The chemical problem at this site was to match two kinds of surface at once. The target, an OmpA-like domain-containing protein from Alteromonas mediterranea, offered strands with exposed backbone alongside a helix, and both mixed oily side chains with amides and charges. A binder had to cover the oily patches without stranding polar groups. No experiment stands behind this account: the structures and binding outcomes are all predictions.

The target sequence: MREQFLLDVKFAHDKATITSEYLPQAKQLTDILRQDEELSITIEGHTSLIGSEAYNLDLSQRRANAVRELLITRYGINPSRITAVGYGEQQPIAHDGTPEAQKVNRRVVALIYYYPKK

The starting binder, a 124-residue nanobody: QVQLVESGGGLVQPGGSLRLSCAASGFTFPIHVMAWFRQAPGKEREGVSWLLVRINIRTYVDSVKDRFTISRHNANNTVYLQMNMLKPEDTAIYYCAATTESQIGLFSEDYYYWGQGTQVTVSS

Backbone model:
């Protein structure tokens, strides 16, 4: 049965480009993927509630795609092992309207899938 | 009662080695990740090494890669951190942490179970 591992990768608001400060996290994810070729990942993009739903869906997809492309082009991970999905504002984890809640909802996460071994 | 107990800290000269141990007991749910964090004076607690227990995969913060090795003795549920080529910047309190959550993070906020910490001092 497949299980998941959360990696919190952060983007600047309204940008899909991964800054150099997040490259260490991408490298750690790559190191994990290289240790077991049966591992696969889904990169999930999420936004705050600020902006239209259509805009946020597109932005979150572009953020997830940017992480996927980084892993493929810079680190050589097989594209078939990585899925990128944007959820826009549809999966909030904080529901109050404070700036702190909006920061928590703006996230890119990696879910690692594996088969349990003895 | 759930318990994580660290040992093996101490004073060592630059270039030296130490091995930290973390003994886990009292868990009624499977441990998904065992990790080492450290906190230097005046700094935030940072992750050092992670063992993804279910798949026996290890990862490290870049500054300790090739110098530190995390390992586990399956029979006694003990995790080790072998620290080689120690530098003054490795001086910190080292904490063992664990999570039983199926969603696993790399940051201290993602861990519920913590040991008391063990001091590592690298000084000539």
């Amino acid at each position: 049965m497949r299980e998941q591992f959360l990696l919190d990768v952060k983007f600047a608001h309204d940008k899909a480009t991964i800054t150099s400060e997040y490259l260490p996290q991408a490298k750690q994810l790559t190191d994990i993927l290289r240790q077991d070729e049966e591992l696969s990942i889904t990169i999930e993009g999420h936004t705050s509630l600020i902006g239209s739903e259509a805009y946020n869906l597109d932005l979150s997809q572009r953020r997830a795609n940017a992480v996927r492309e980084l892993l493929i082009t810079r680190y050589g991970i097989n594209p078939s092992r990585i899925t990128a999905v944007g959820y826009g504002e549809q999966q909030p984890i904080a529901h109050d309207g404070t700036p702190e809640a909006q920061k928590v909802n703006r996230r890119v996460v990696a879910l690692i899938y594996y088969y349990p071994k003895k | 009662q759930v318990q994580l107990v660290e040992s093996g800290g101490g004073l060592v000269q630059p270039g030296g080695s130490l091995r930290l141990s973390c003994a886990a007991s009292g868990f009624t749910f499977p441990i998904h990740v065992m990790a080492w964090f450290r906190q230097a004076p005046g700094k935030e607690r940072e992750g050092v090494s992670w063992l993804l227990v279910r798949i026996n995969i290890r990862t490290y913060v870049d500054s300790v890669k090739d110098r530190f090795t995390i390992s586990r003795h399956n029979a006694n549920n003990t995790v080790y951190l072998q620290m080689n080529m120690l530098k003054p910047e490795d001086t910190a309190i080292y904490y063992c942490a664990a999570t039983t959550e199926s969603q696993i993070g790399l940051f201290s906020e993602d861990y519920y179970y913590w040991g008391q910490g063990t001091q590592v001092t690298v000084s000539s």

Numbering runs sequentially along each chain, not by an antibody scheme. At the outset, the binder's CDR2 and nearby framework lay along the target helix at K27, Q28, D31, I32 and Q35, and reached the strands at E3 and Y114. CDR3 met the target strand from Q4 to L6 and the helix at Q25 and Q28. Each step mutated the working design, the best so far, and was judged against it.

## Step 1: T59Q and I104A

T59Q with I104A greatly hurt predicted binding. In CDR2, T59 had hydrogen-bonded to target Q28; in CDR3, I104 had rested against target F5 and paired backbones with L6. The variant could not be placed reliably, and either the longer polar side chain or the lost bulk might have been responsible.

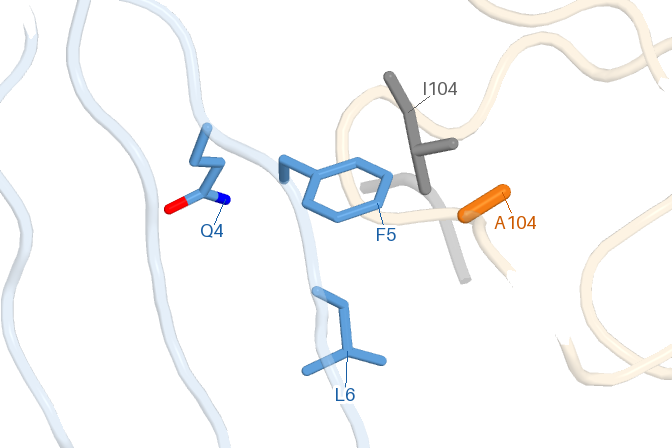
I104A overlaid on the earlier pose near target Q4, F5 and L6, with the old side chain gray, the new one orange and target residues blue. These views use one predicted model apiece and draw its polar contacts as dashes; only those that persist from model to model count as bonds in the text.

## Step 2: T59R

Under T59R alone, computed affinity fell steeply. A long, charged side chain replaced the small hydroxyl-bearing partner of target Q28, and no dependable pose emerged. Arginine may simply have been too large.

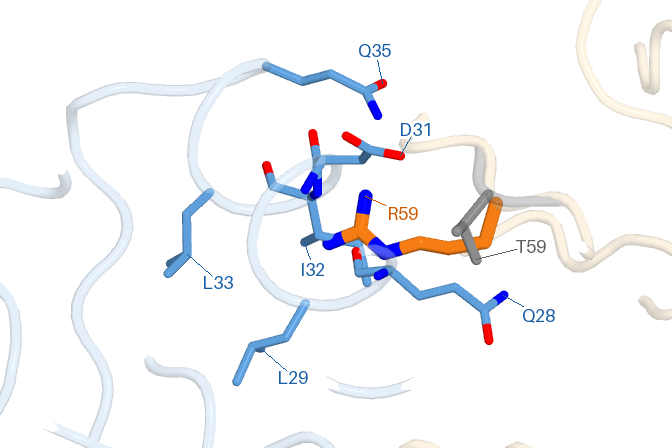
T59R overlaid on the earlier pose near target Q28, D31, I32 and Q35.

## Step 3: R54K, I57Y and Q103N

With R54K, I57Y and Q103N, modelled recognition was far poorer. The binder's R54 had formed a salt bridge with target E3, I57 had covered I32 and Q35, and Q103 had leaned on Q4. Keeping the charge and the amide was not enough, but without a trustworthy pose I could not single out a cause.

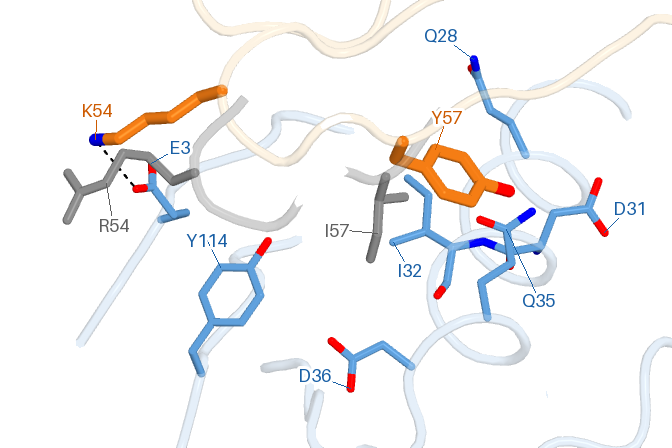
I57Y and R54K near target E3, I32, Q35 and Y114.

## Step 4: I57E and F107Y

In the modelled complex, the I57E and F107Y variant bound much less favorably, and its placement was uncertain. Glutamate put a charge where the binder had touched oily target I32, a plausible cost. Tyrosine added a hydroxyl to the CDR3 ring that had met target Q25, with unknown effect.

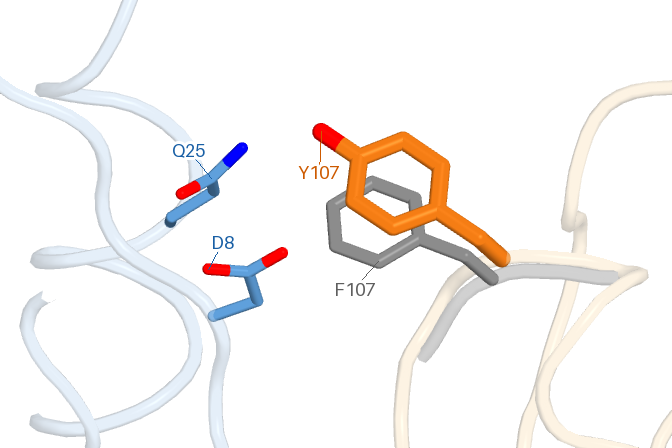
F107Y overlaid on the earlier pose near target D8 and Q25.

## Step 5: L52R

After L52R, the binder showed a large predicted loss in affinity. L52, in CDR2, had made no lasting target contact, so lost contacts did not explain it. The variant's pose was unresolved; perhaps a charge was unwelcome so near target F5 and I32.

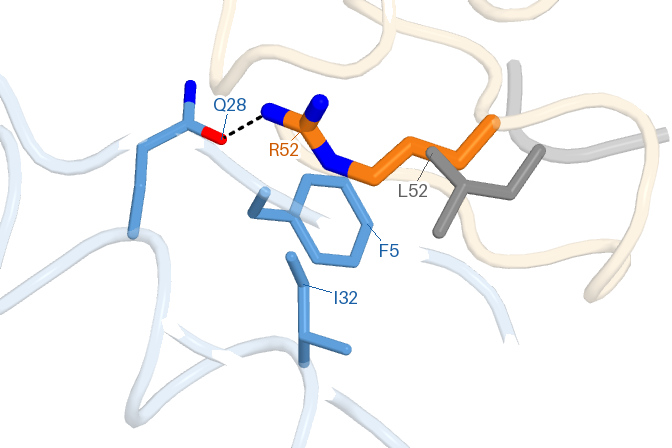
L52R near target F5, Q28 and I32.

## Step 6: T59A

T59A severely hurt computed binding, again leaving no reliable pose. Alanine could hardly crowd anything, but it lacked threonine's hydroxyl. Together with the arginine result, this suggested that the position needed both modest size and a hydrogen bond to target Q28.

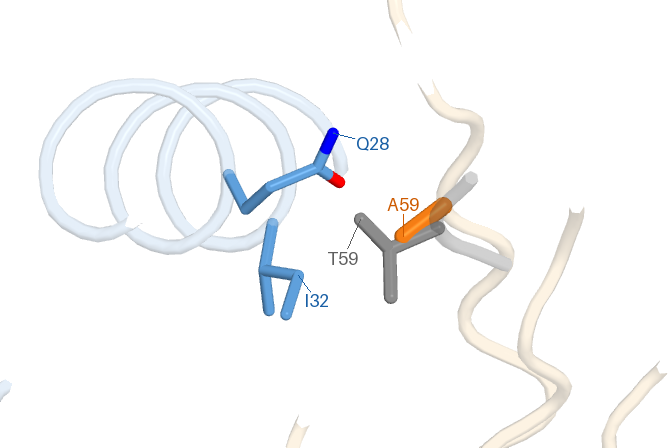
T59A near target Q28 and I32.

## Step 7: R58G and T59K

Under R58G and T59K, expected affinity dropped sharply, and the binder's position became uncertain. R58 had bonded to target Q35 through its backbone, which glycine retains but makes more flexible. Lysine again displaced the threonine facing target Q28, which might have been damaging enough alone.

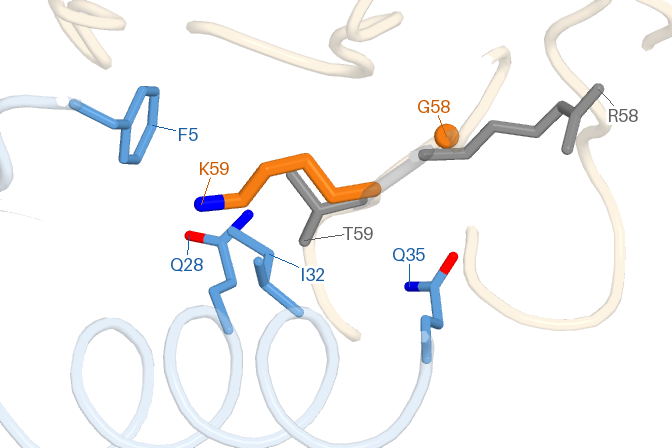
T59K and R58G overlaid on the earlier pose near target Q28, I32 and Q35.

## Step 8: W50I and G105V

In the W50I and G105V variant, predicted recognition was poorer. The binder gave up the broad CDR2 ring lying against target Q28 and added bulk where a CDR3 glycine had skimmed target L6. No convincing pose was available to separate these effects.

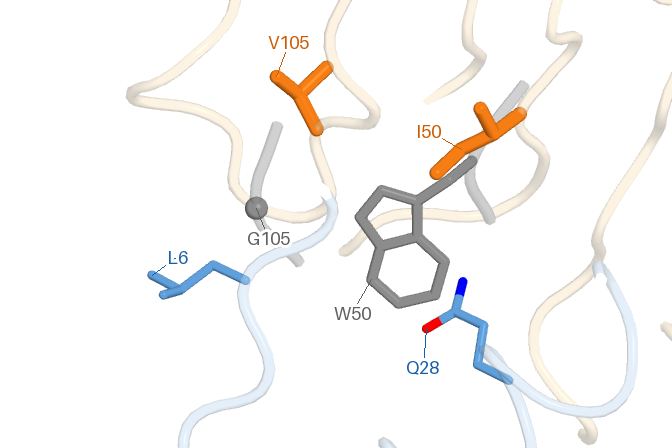
W50I and G105V near target L6 and Q28.

## Step 9: I55F and I104D

The I55F and I104D variant was modelled as binding far less favorably, with no settled pose. I55, in CDR2, had touched target Y114, and I104 had covered target F5. I suspected the cost of burying aspartate against an aromatic ring, though the pairing left that unproven.

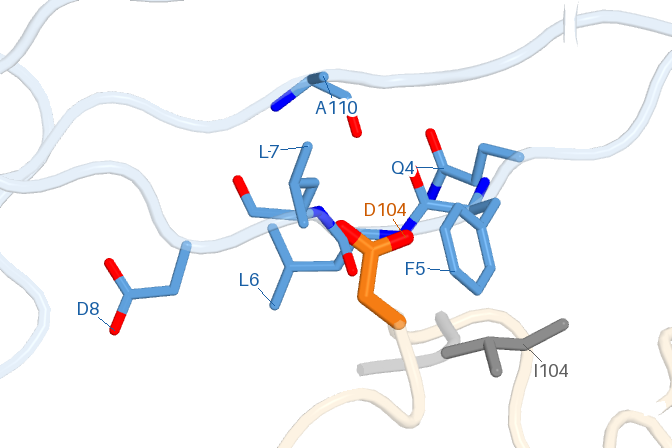
I104D overlaid on the earlier pose near target Q4, F5 and L6.

## Step 10: I57Y and T59Y

I57Y with T59Y brought a heavy loss in computed affinity. Bulky rings replaced the compact side chains facing target I32, Q35 and Q28. Crowding at the helix seemed plausible, but the geometry was too uncertain to show it. The starting sequence remained the working design.

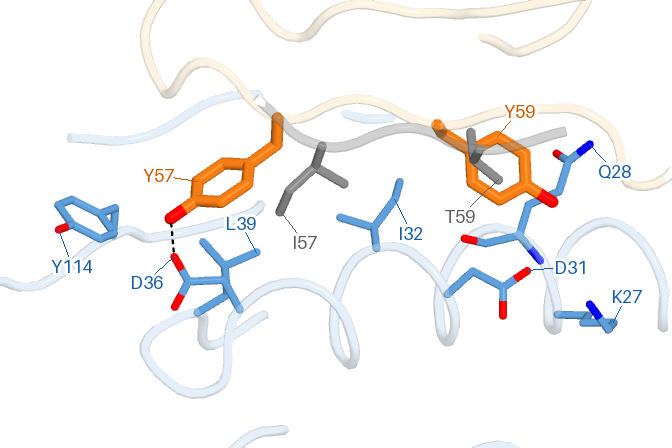
I57Y and T59Y near target Q28, D31 and I32.

## Step 11: I104W

I104W helped predicted binding and was carried forward. Tryptophan kept the contact with target F5 and the backbone bond to L6, while reaching I32 and adding a backbone bond to Q4. The binder's S102 also paired backbones with Q4. The broad ring apparently seated CDR3 more fully along the strand edge.

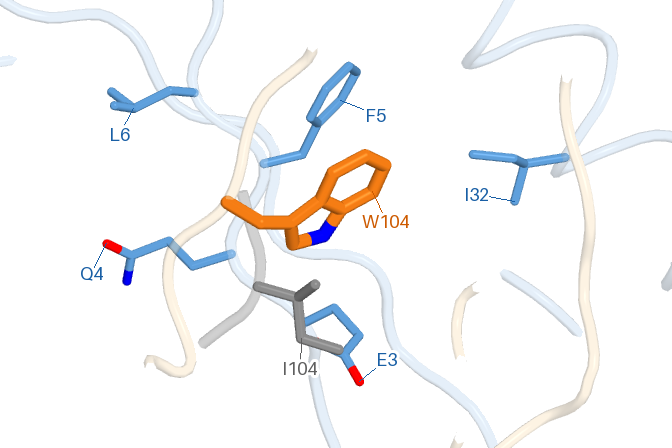
I104W near target Q4, F5, L6 and I32.

## Step 12: L52H, S102E and G105A

Under L52H, S102E and G105A, modelled affinity fell far below the working design's. L52 had grazed target I32, S102 had bonded to the Q4 backbone, and G105 had brushed F5 and L6. Added polarity or a disturbed CDR3 backbone could have mattered, but no credible pose remained to judge from.

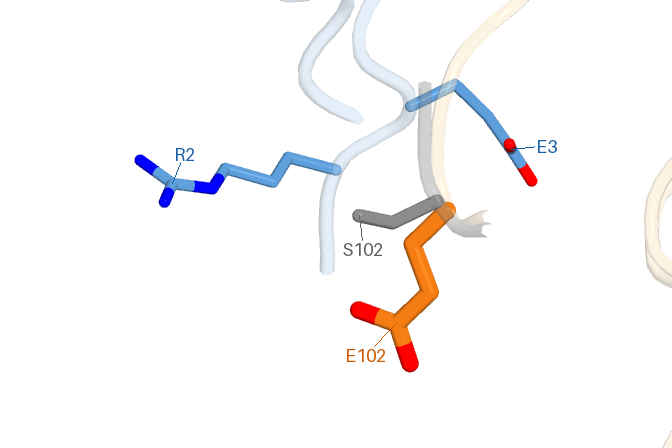
S102E overlaid on the earlier pose near target R2 and E3.

## Step 13: I55M and D110T

With I55M and D110T, predicted recognition was better, and both entered the working design. Flexible methionine kept isoleucine's contact with target Y114 and extended to E3 and I112. Binder position 110 only skimmed target L6 before and after. The binder's Q103 gained a hydrogen bond to target Q4, while W104 lost touch with I32. Methionine's reach was the visible change, though removing the aspartate charge might also have helped.

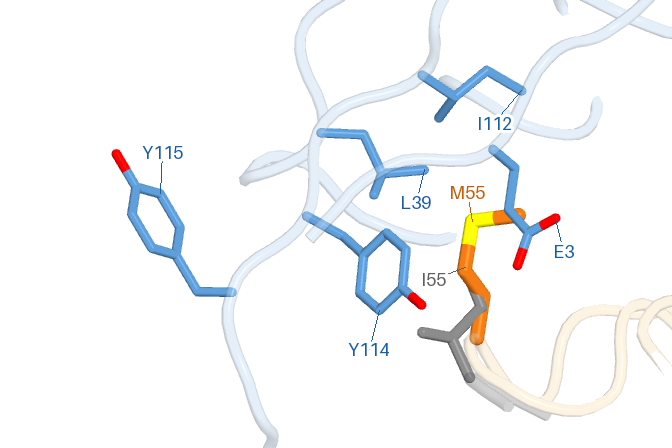
I55M near target E3, I112 and Y114.

## Step 14: R54H, M55F and N56V

In the computed complex, the R54H, M55F and N56V variant bound less favorably. Histidine touched target M1 but gave up arginine's salt bridge to E3. Phenylalanine kept methionine's partners and added target L39, while binder position 56 stayed out of steady contact. The extra packing may not have repaid the lost charge pair.

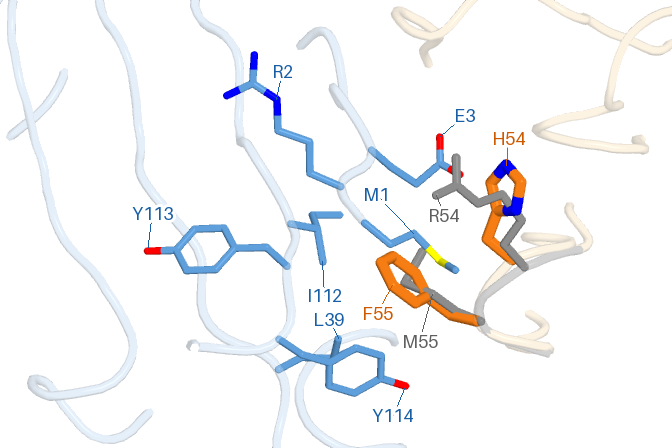
M55F and R54H near target M1, E3, L39, I112 and Y114.

## Step 15: Q103L and L106I

After Q103L and L106I, the binder showed a predicted gain in affinity, and both were kept. L103 surrendered the hydrogen bond to target Q4 but lay across Q4, L6 and V109, a largely oily patch suited to leucine. The binder's S102 picked up a hydrogen bond to Q4. I106 retained target F5, Q25 and Q28 and added P24. Either mutation could have contributed.

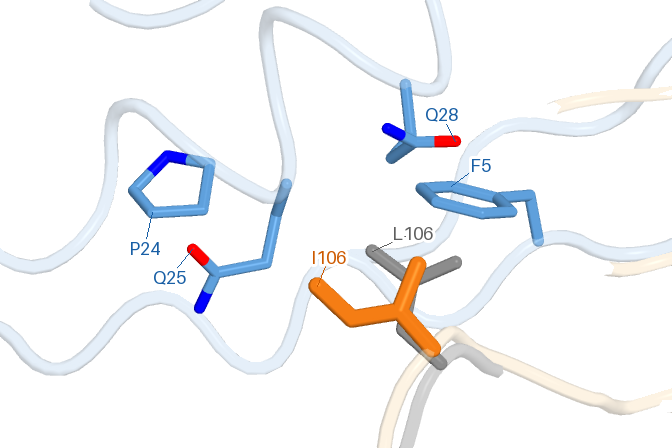
L106I near target F5, P24, Q25 and Q28.

## Step 16: L52F, F107N and E109R

Together, L52F, F107N and E109R helped computed binding and joined the working design. F52 still met target I32. Where F107 had merely rested against target D8 and Q25, asparagine hydrogen-bonded to both. The binder's E109 had no steady partner, whereas R109 formed a salt bridge with D8. This polar corner seemed better matched, although no mutation was tested alone.

Elsewhere, the binder's R54 gained packing against target E3, and T59 against D31. Its CDR1 residue H32 lost packing against E3, and I106 let go of P24.

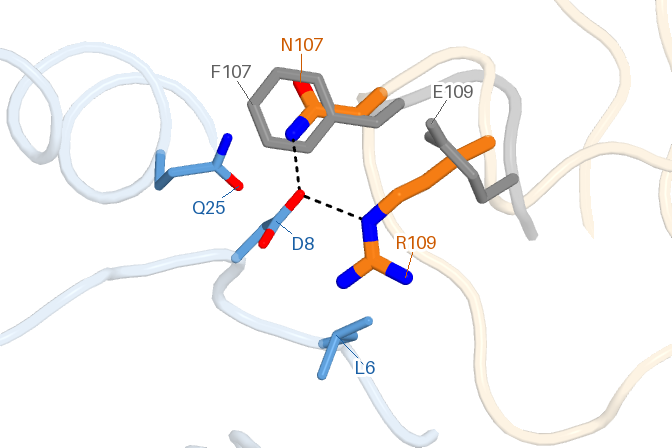
F107N and E109R near target L6, D8 and Q25.

## Step 17: T59V and S102Y

Under T59V and S102Y, expected affinity plunged. Valine, similar to threonine in shape but lacking its hydroxyl, lost the bond to target Q28 and the packing against D31, only brushing the helix. The binder's Y60 also lost its backbone bond to Q28, and K65 its salt bridge to D31. R54 traded packing against target E3 for a hydrogen bond to Y114.

Tyrosine, like serine before it, only grazed target Q4. The loosened helix contacts therefore pointed toward T59V, consistent with the earlier substitutions there.

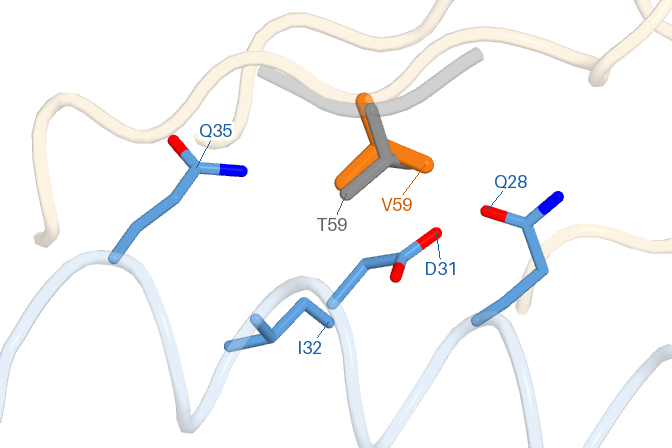
T59V near target Q28, D31, I32 and Q35.

## Step 18: W104L

In the W104L variant, modelled recognition was poorer. Leucine kept the backbone bonds to target Q4 and L6 and touched E3, Q4 and F5, but could not replace the hydrogen bond tryptophan by then made to E3. The binder's F52 gained contact with F5, yet H32 lost its hydrogen bond to E3, and T59 and K65 lost hold of D31. Tryptophan apparently supplied more than oily bulk, and it stayed.

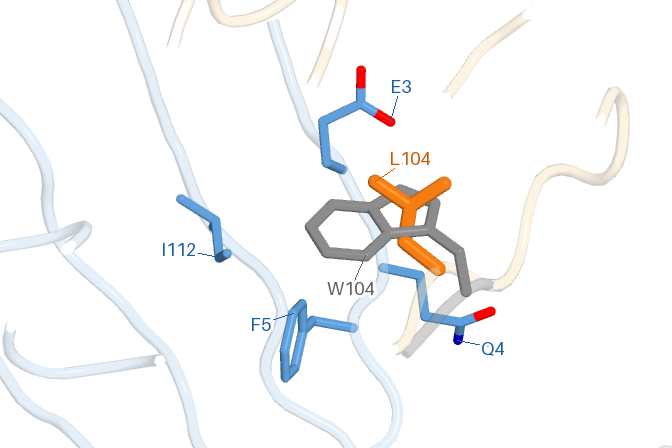
W104L near target E3, Q4 and F5.

## What this target wanted

The best design came from step 16 and carried L52F, I55M, Q103L, I104W, L106I, F107N, E109R and D110T. It was predicted to bind far better than the start, with a confidently modelled interface.

The final sequence: QVQLVESGGGLVQPGGSLRLSCAASGFTFPIHVMAWFRQAPGKEREGVSWLFVRMNIRTYVDSVKDRFTISRHNANNTVYLQMNMLKPEDTAIYYCAATTESLWGINSRTYYYWGQGTQVTVSS

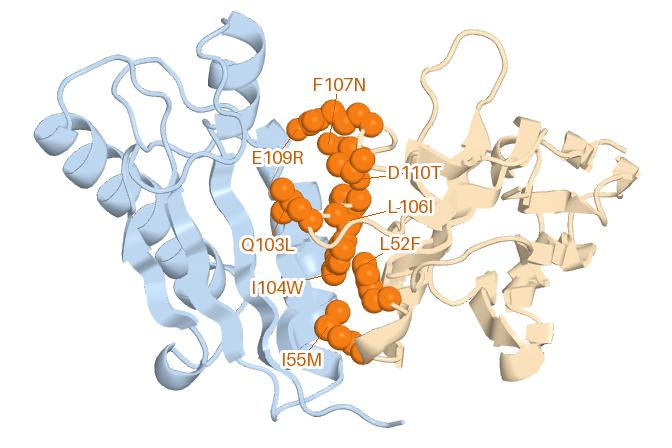
The whole final complex, with the target pale blue, the binder pale orange and side chains that differ from the start as orange spheres.

Along the target strands, the predictions favored tryptophan at binder position 104, covering F5, bonding to E3 and pairing backbones with Q4 and L6. At the helix, they favored the small hydroxyl side chain of T59 facing target Q28, supported by W50 and the backbones of R58 and Y60. The binder's D62 and K65 supplied opposite charges for target K27 and D31.

Less certainly, because these were changed in groups, the predictions favored hydrophobic side chains at binder positions 52, 55, 57, 103 and 106, over target F5, L6, I32, V109, I112 and Y114. They also favored a hydrogen-bonding amide at binder 107 and a positive charge at 109 beside target D8, with R54 retained near E3.

The predictions argued most clearly against replacing T59, putting arginine at 52, or shrinking W104 to leucine. Combined mutations also cautioned against acids at binder positions 57 and 104, and against bulky rings at 57 and 59 beside the target helix.